Antibody variants against an anti-sigma factor antagonist

The target is an anti-sigma factor antagonist from Pseudonocardiaceae, or possibly one domain of it. Its site combines helices and loops, with hydrophobic side chains lying among serines and a few charged residues.

Target sequence: MELVITADRSDDAVIVRAKGEVDLGTVAQLTSALDAACDEASPPLAVVADLGGVTFLASSGLSALVRAHERCEDAGTPLRVIVGNRAVLRGFEVTGLDKLLDIREGE

Starting antibody Fv: VH: QVQLVQSGAEVKKPGASVKVSCKAFGYSFELFLIHWVRQAPGQGLEWVGWIYPIFDKTNYAQKFQGRVTMTRDTSISTAYMELSRLRSDDTAVYYCARNLSDDPTSKELAYWGQGTMVTVSS VL: DIQMTQSPSSVSASVGDRVTIACRASQSISDKLNWYQQRPGKAPQLLIYAASSLHSGVPSRFSGSGSGTDFTLTINSLQPEDFATYYCQQEGIKQLTFGGGTKLEIK

Here is the predicted structure of the unmutated complex.
Amino acid sequence: MELVITADRSDDAVIVRAKGEVDLGTVAQLTSALDAACDEASPPLAVVADLGGVTFLASSGLSALVRAHERCEDAGTPLRVIVGNRAVLRGFEVTGLDKLLDIREGE
Amino acid sequence: QVQLVQSGAEVKKPGASVKVSCKAFGYSFELFLIHWVRQAPGQGLEWVGWIYPIFDKTNYAQKFQGRVTMTRDTSISTAYMELSRLRSDDTAVYYCARNLSDDPTSKELAYWGQGTMVTVSS
Amino acid sequence: DIQMTQSPSSVSASVGDRVTIACRASQSISDKLNWYQQRPGKAPQLLIYAASSLHSGVPSRFSGSGSGTDFTLTINSLQPEDFATYYCQQEGIKQLTFGGGTKLEIK
Repeated sequence: MELVITADRSDDAVIVRAKGEVDLGTVAQLTSALDAACDEASPPLAVVADLGGVTFLASSGLSALVRAHERCEDAGTPLRVIVGNRAVLRGFEVTGLDKLLDIREGE
Repeated sequence: QVQLVQSGAEVKKPGASVKVSCKAFGYSFELFLIHWVRQAPGQGLEWVGWIYPIFDKTNYAQKFQGRVTMTRDTSISTAYMELSRLRSDDTAVYYCARNLSDDPTSKELAYWGQGTMVTVSS
Repeated sequence: DIQMTQSPSSVSASVGDRVTIACRASQSISDKLNWYQQRPGKAPQLLIYAASSLHSGVPSRFSGSGSGTDFTLTINSLQPEDFATYYCQQEGIKQLTFGGGTKLEIK
């Protein structure tokens, strides 16, 4: 299953947009993009992981977001995560990561 | 190629504790849930709880809250279930099982260990 | 907690028969219902997940149906290896529960 990653920049954020399925076979693309975004951003810029187009987020994808959170925290950069459906949101809730990460619903 | 190998049978007295191990082979251990399910002789299946090794997150059946502890050692791909203050109706085969996919919201039990008989008798 | 009621508790049948086993949830669980086979002295084996999806390697004579509260497992043309105990399991909200089991015996 393909995963498509695009990067964008706004006045206040470096944005990583993901569309498709994030699993063990595709997660490297997401990890690479989040690493680049964290390296580019500095306060007051945030990093936004826009998962609005993600239809499936496996454990490896959850791990990639925790890694990005830690990397951004070390850099003093806020990380926000946007989810596009309840199935993906439930993955964060089951793991308790909704209490660690700034998760926002979008459409 | 996924395999779960459990520790051997245990005989315990009432009031003791037991710790059962489940060693995983053939997959990325930390990415999948490990469930524990028990079955008393001649009885049905009863879910005990799960552990999510990568985050050390647990969820226990209400019946076992306060008596069960699930842990793991990711360096040796092993999950553990400890049940304390044992009583005779804890006599059962205890199974570990892995969910089908690396989706933590999915709880179909696709791969099972061979079971560990725990006998609690005076 | 969601109670799972399985019926019948036992059934006698002959090789070649068609058998239907019912499972009822105390509240709607959508399609979050799995079926297991347990042969004597063995660990359970997953047969069907998501109410109707056959697990890899399961013969096509097994089928599952239902949604909401009422689910069935059907075995067409019983074979000698099908004489076992069958369990349904809900993977609903917080707690997982199994049905009481249905023992399928040779007539």

Numbering runs sequentially along each chain. Antibody residues are marked heavy or light, and unmarked residues belong to the target. All structures and binding outcomes here are computed, and none comes from an experiment.

At the start, CDR-H2 meets the hydrophobic part of the site: heavy W50 lies against V94, and heavy F55 against L62, T95 and L97. Heavy L31, Y52 and D102 all hydrogen bond to S59, while heavy T105 and K107 in CDR-H3 sit by R90. This design is the current lead until a variant outranks it.

The first variant combines heavy L31N, F55L and T105G with light I93P, and it ranks far lower. The substitutions alter side chains that touch S59, the L62 patch and R90, and put a rigid proline into CDR-L3. No reliable binding arrangement emerges, so the damage cannot be traced to one contact.

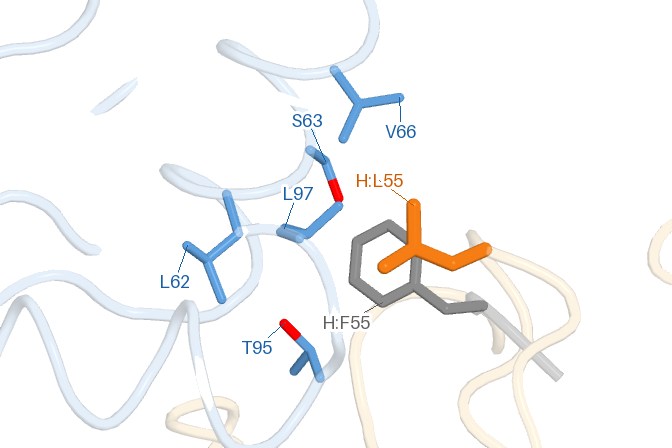
Heavy F55L near L62, T95 and L97, with the old side chain gray, the new one orange and target residues blue. Only one of the repeated predictions is pictured each time, with dashes for its possible hydrogen bonds; a bond that most other predictions lack is treated as absent in the text.

With heavy Y52L, K57R, D102R and P104L, computed binding goes down sharply. In the current lead, heavy Y52 and D102 bond to S59, heavy P104 rests on L62 and T95, and heavy K57 on T95. The variant cannot be placed with confidence. Disturbing both CDR-H2 and CDR-H3 around S59 is a plausible cause.

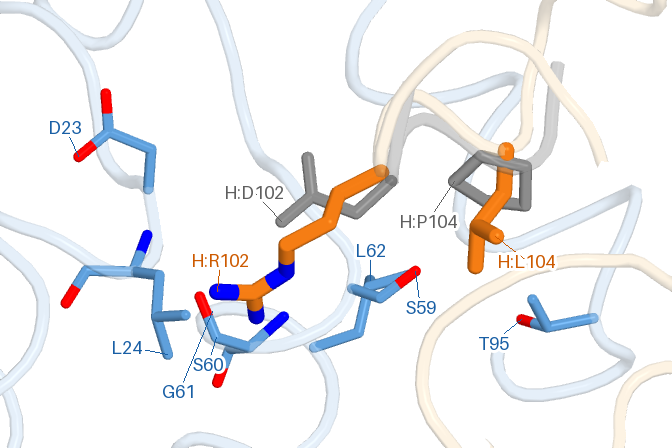
Heavy D102R and P104L, laid onto the earlier design's pose, near L24, S59, L62 and T95.

Heavy T105G alone is predicted to bind worse. Threonine leans on R90, whereas glycine has no side chain to offer, and the modelled placement becomes uncertain. In this background, lost packing or a looser CDR-H3 may be responsible.

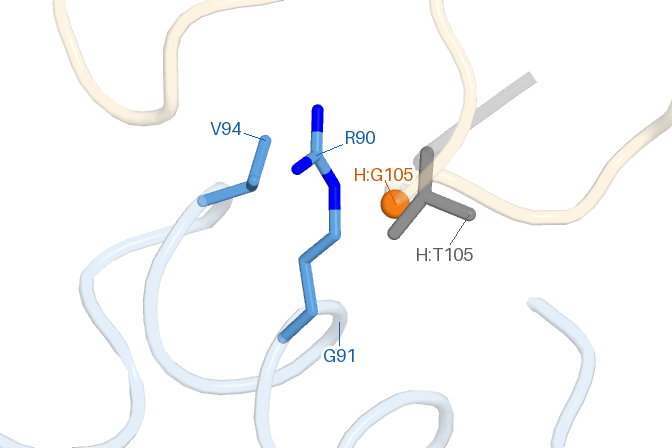
Heavy T105G beside R90, G91 and V94.

Heavy D102T is far inferior by the score. The aspartate's main chain pairs with that of S59, and with threonine no dependable complex is found. Threonine branches close to the backbone and lacks the negative charge, so it may not support the loop shape this pairing needs.

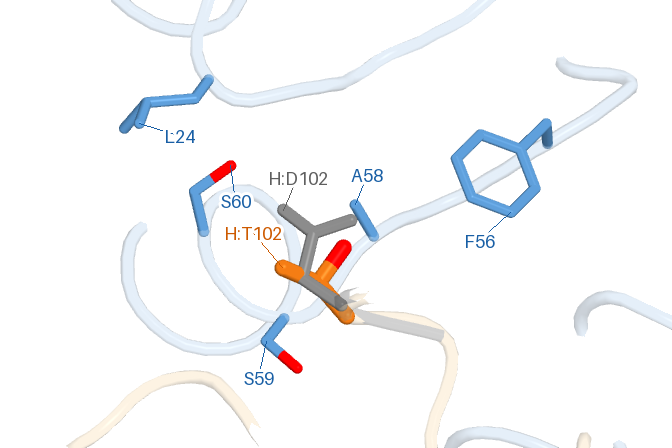
Heavy D102T, laid onto the earlier design's pose, near A58, S59 and S60.

Heavy Y52F, K57I and T105G, together with light K32Y, are predicted to boost binding greatly. Heavy F52 gives up the hydrogen bond to S59 but still lies against S59 and T95, and heavy I57 only grazes T95 and L97. The backbone of heavy G105 now bonds to R90. In CDR-L1, light Y32 packs against R90 where lysine had no steady contact, and light I93 gains E93 and V94.

Removing a positive charge near an arginine plausibly helps, but no substitution can be credited alone. Since heavy T105G loses by itself, its partners either outweigh it or change its effect. All four are carried forward in the current lead.

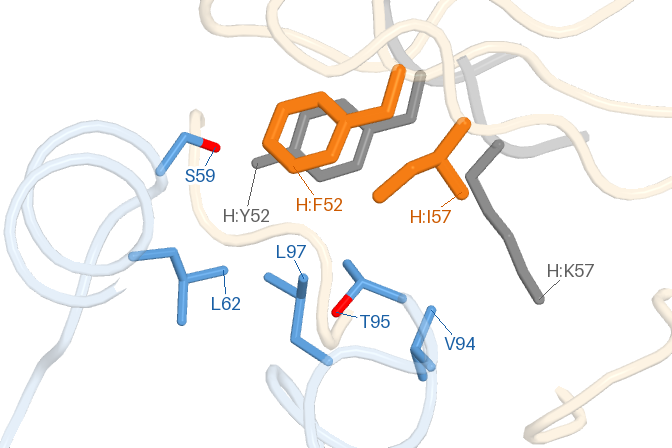
Heavy Y52F and K57I near S59, T95 and L97.

A variant with heavy L31Y and D102E plus light Y32F and I93L ranks lower. Heavy Y31 adds contact with S60, heavy E102 reaches L24 and A58 while keeping the S59 bonds, and light F32 stays on R90. Light L93, however, loses E93 and V94, which may outweigh those gains.

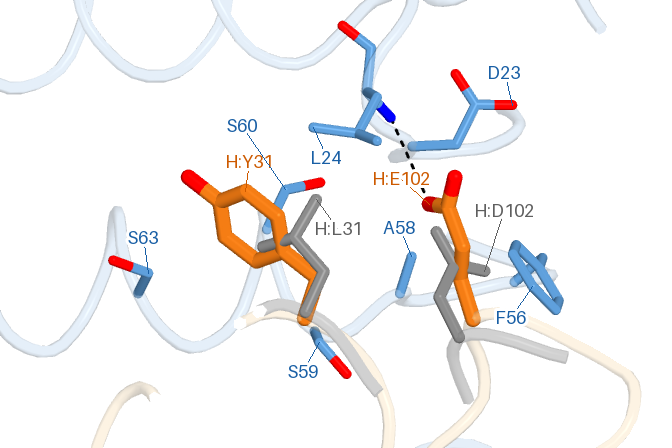
Heavy D102E and L31Y near L24, A58, S59 and S60.

Pairing heavy I54S with light I93M is predicted to diminish binding severely. Heavy I54 only brushes S63, but light I93 lies across R90, E93 and V94. The new contacts cannot be assigned reliably. Together with the previous variant, this suggests that isoleucine's shape suits light position 93, though neither isolates it.

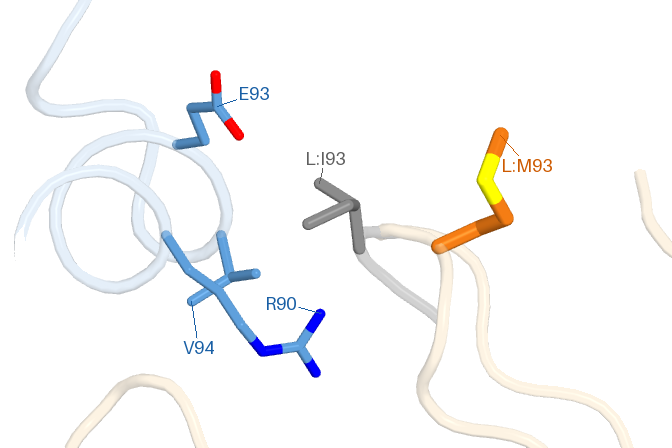
Light I93M beside R90, E93 and V94.

For heavy S28L and W50H with light Y32D and E91W, computed binding goes down. Light D32 forms a salt bridge with R90, and light W91 packs there in place of a backbone hydrogen bond. Heavy position 28 stays marginal to L24, while the smaller heavy H50 scarcely reaches V94. The new salt bridge may not repay the lost hydrophobic cover and hydrogen bond.

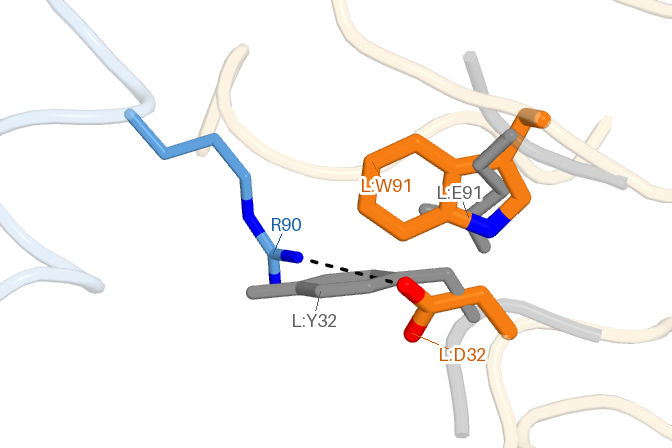
Light Y32D and E91W around R90.

Light E91W on its own ranks far lower. Glutamate at this CDR-L3 position makes a backbone hydrogen bond with R90, and tryptophan leaves the complex poorly defined, perhaps through crowding. The contacts do not explain why the loss is milder in the preceding combination.

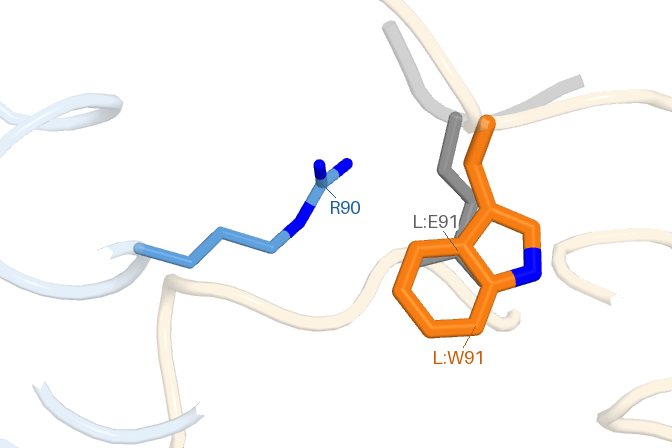
Light E91W beside R90.

Heavy P53Q with F55L is inferior by the score. Heavy L55 keeps L62, S63 and V66 but loses L97, and heavy L31 no longer packs against S59. Neither residue at heavy position 53 steadily touches the target, so any effect there probably acts through the shape of CDR-H2.

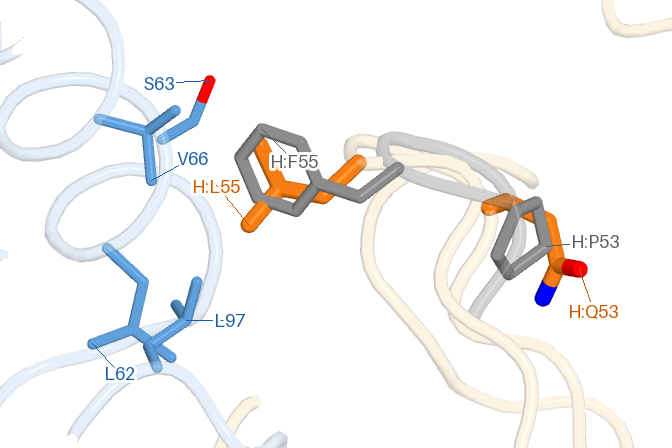
Heavy F55L and P53Q near L62, S63, V66 and L97.

Heavy K107L is predicted to bind better. Lysine holds a positive charge close to R90, whereas leucine settles against V94. This single substitution probably both relieves repulsion and buries hydrophobic surface. Other contacts shift too, with heavy I54 gaining S63 and light I93 leaving R90. The variant becomes the current lead.

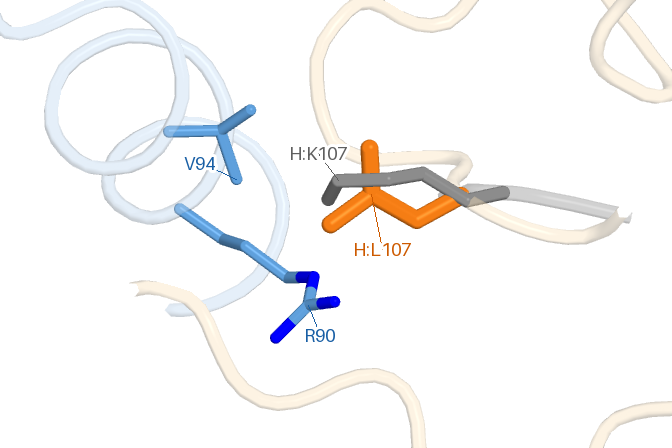
Heavy K107L near R90 and V94.

Heavy W50M, F52Q, F55W and D102F together send computed binding far down. The replaced aromatics cover V94, T95 and the L62 patch, and heavy D102 pairs with S59. No trustworthy arrangement remains, possibly because the hydrophobic fit and the backbone pairing are disturbed at once.

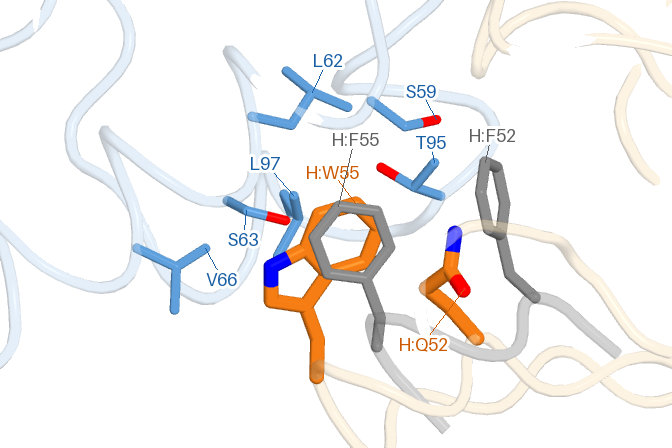
Heavy F55W and F52Q near S59, L62, T95 and L97.

The combination of heavy D102E, D103L and P104V with light Y32W is predicted to bind worse. Heavy L103 still touches F56, light W32 still touches R90, and heavy V104 adds a main-chain bond to L57. Heavy E102 keeps the main-chain pairing with S59 but loses the other bond to it. These modest changes do not clearly explain the result, though losing proline's rigidity may contribute.

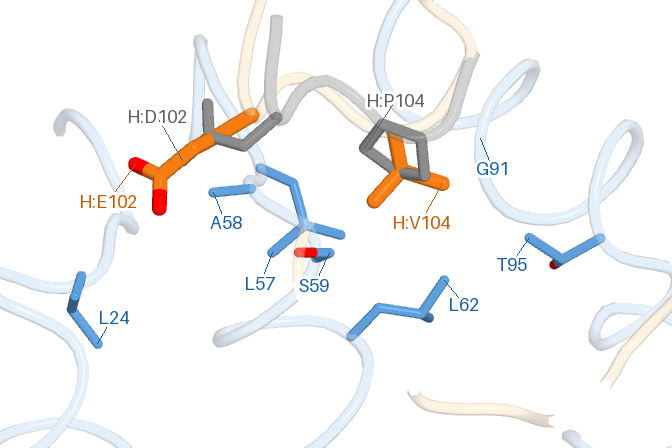
Heavy P104V and D102E near L57, A58, S59 and L62.

Heavy I57N with P104F is far inferior by the score. Asparagine trades packing against T95 and L97 for a hydrogen bond to the T95 backbone. Phenylalanine reaches L57 and F92 but leaves S59, and heavy W50 slides from V94 to T95. The large ring may displace its neighbours, while the polar amide covers a hydrophobic surface poorly.

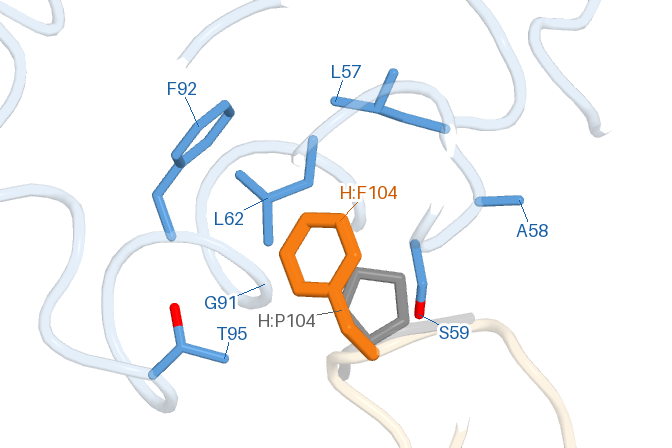
Heavy P104F near L57, S59, G91 and F92.

With heavy F52I and light E91R, predicted binding is about unchanged. Heavy I52 loses T95 and only skims S59. Light R91 keeps the backbone hydrogen bond with R90 but turns a salt bridge into a meeting of like charges. The contacts do not explain this tolerance, although the salt bridge may simply contribute little. Neither substitution is kept.

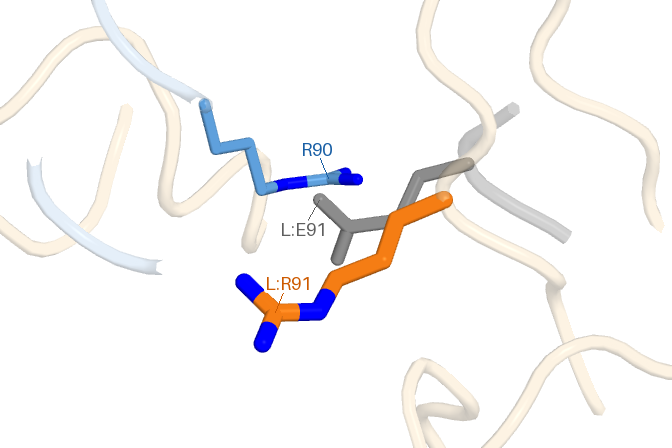
Light E91R beside R90.

Heavy F52L with F55L ranks higher. Heavy L52 keeps S59 and releases T95, while heavy L55 keeps L62 and S63 and exchanges T95 and L97 for V66. Heavy D102 loses a bond to S59 but retains the main-chain pairing. Both leucines appear separately in earlier losing combinations, so their benefit may depend on fitting together or on the surrounding sequence. Both are kept.

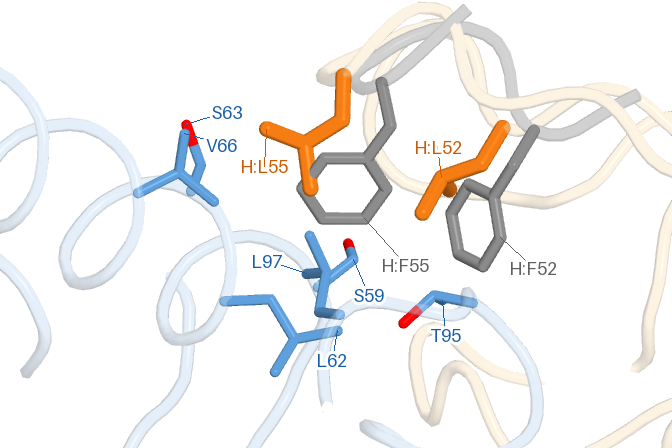
Heavy F55L and F52L near S59, L62, S63 and V66.

This variant is the best overall and ranks far higher than the start, with a confidently modelled interface. It carries heavy Y52L, F55L, K57I, T105G and K107L, and light K32Y.

Final sequence: VH: QVQLVQSGAEVKKPGASVKVSCKAFGYSFELFLIHWVRQAPGQGLEWVGWILPILDITNYAQKFQGRVTMTRDTSISTAYMELSRLRSDDTAVYYCARNLSDDPGSLELAYWGQGTMVTVSS VL: DIQMTQSPSSVSASVGDRVTIACRASQSISDYLNWYQQRPGKAPQLLIYAASSLHSGVPSRFSGSGSGTDFTLTINSLQPEDFATYYCQQEGIKQLTFGGGTKLEIK

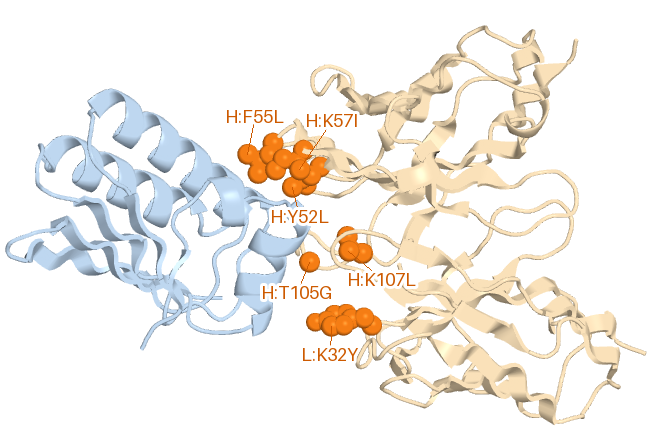
The whole final complex, with the target pale blue, the binder pale orange and side chains that differ from the start as orange spheres.

The predictions favor a binder that holds S59 through backbone hydrogen bonds from heavy L31 and D102, with a compact proline at heavy 104 against A58, S59, L62 and G91. Around that centre they favor hydrophobic cover: leucines at heavy 52 and 55 along the helix from S59 to V66, isoleucine at heavy 57 on T95 and L97, and heavy W50, heavy L107 and light I93 around V94. At R90, the preferred arrangement is a tyrosine at light 32, with backbone hydrogen bonds involving light 91 and heavy G105, although that glycine is favored only in combination.

The predictions argue against lysine near R90 at heavy 107, and probably at light 32, although arginine at light 91 is tolerated in the pairing tried. They also disfavor tryptophan at light 91 and threonine at heavy 102. With less certainty, because the substitutions come in groups, they discourage other replacements of heavy D102 or P104, and polar side chains in place of the hydrophobic residues of CDR-H2.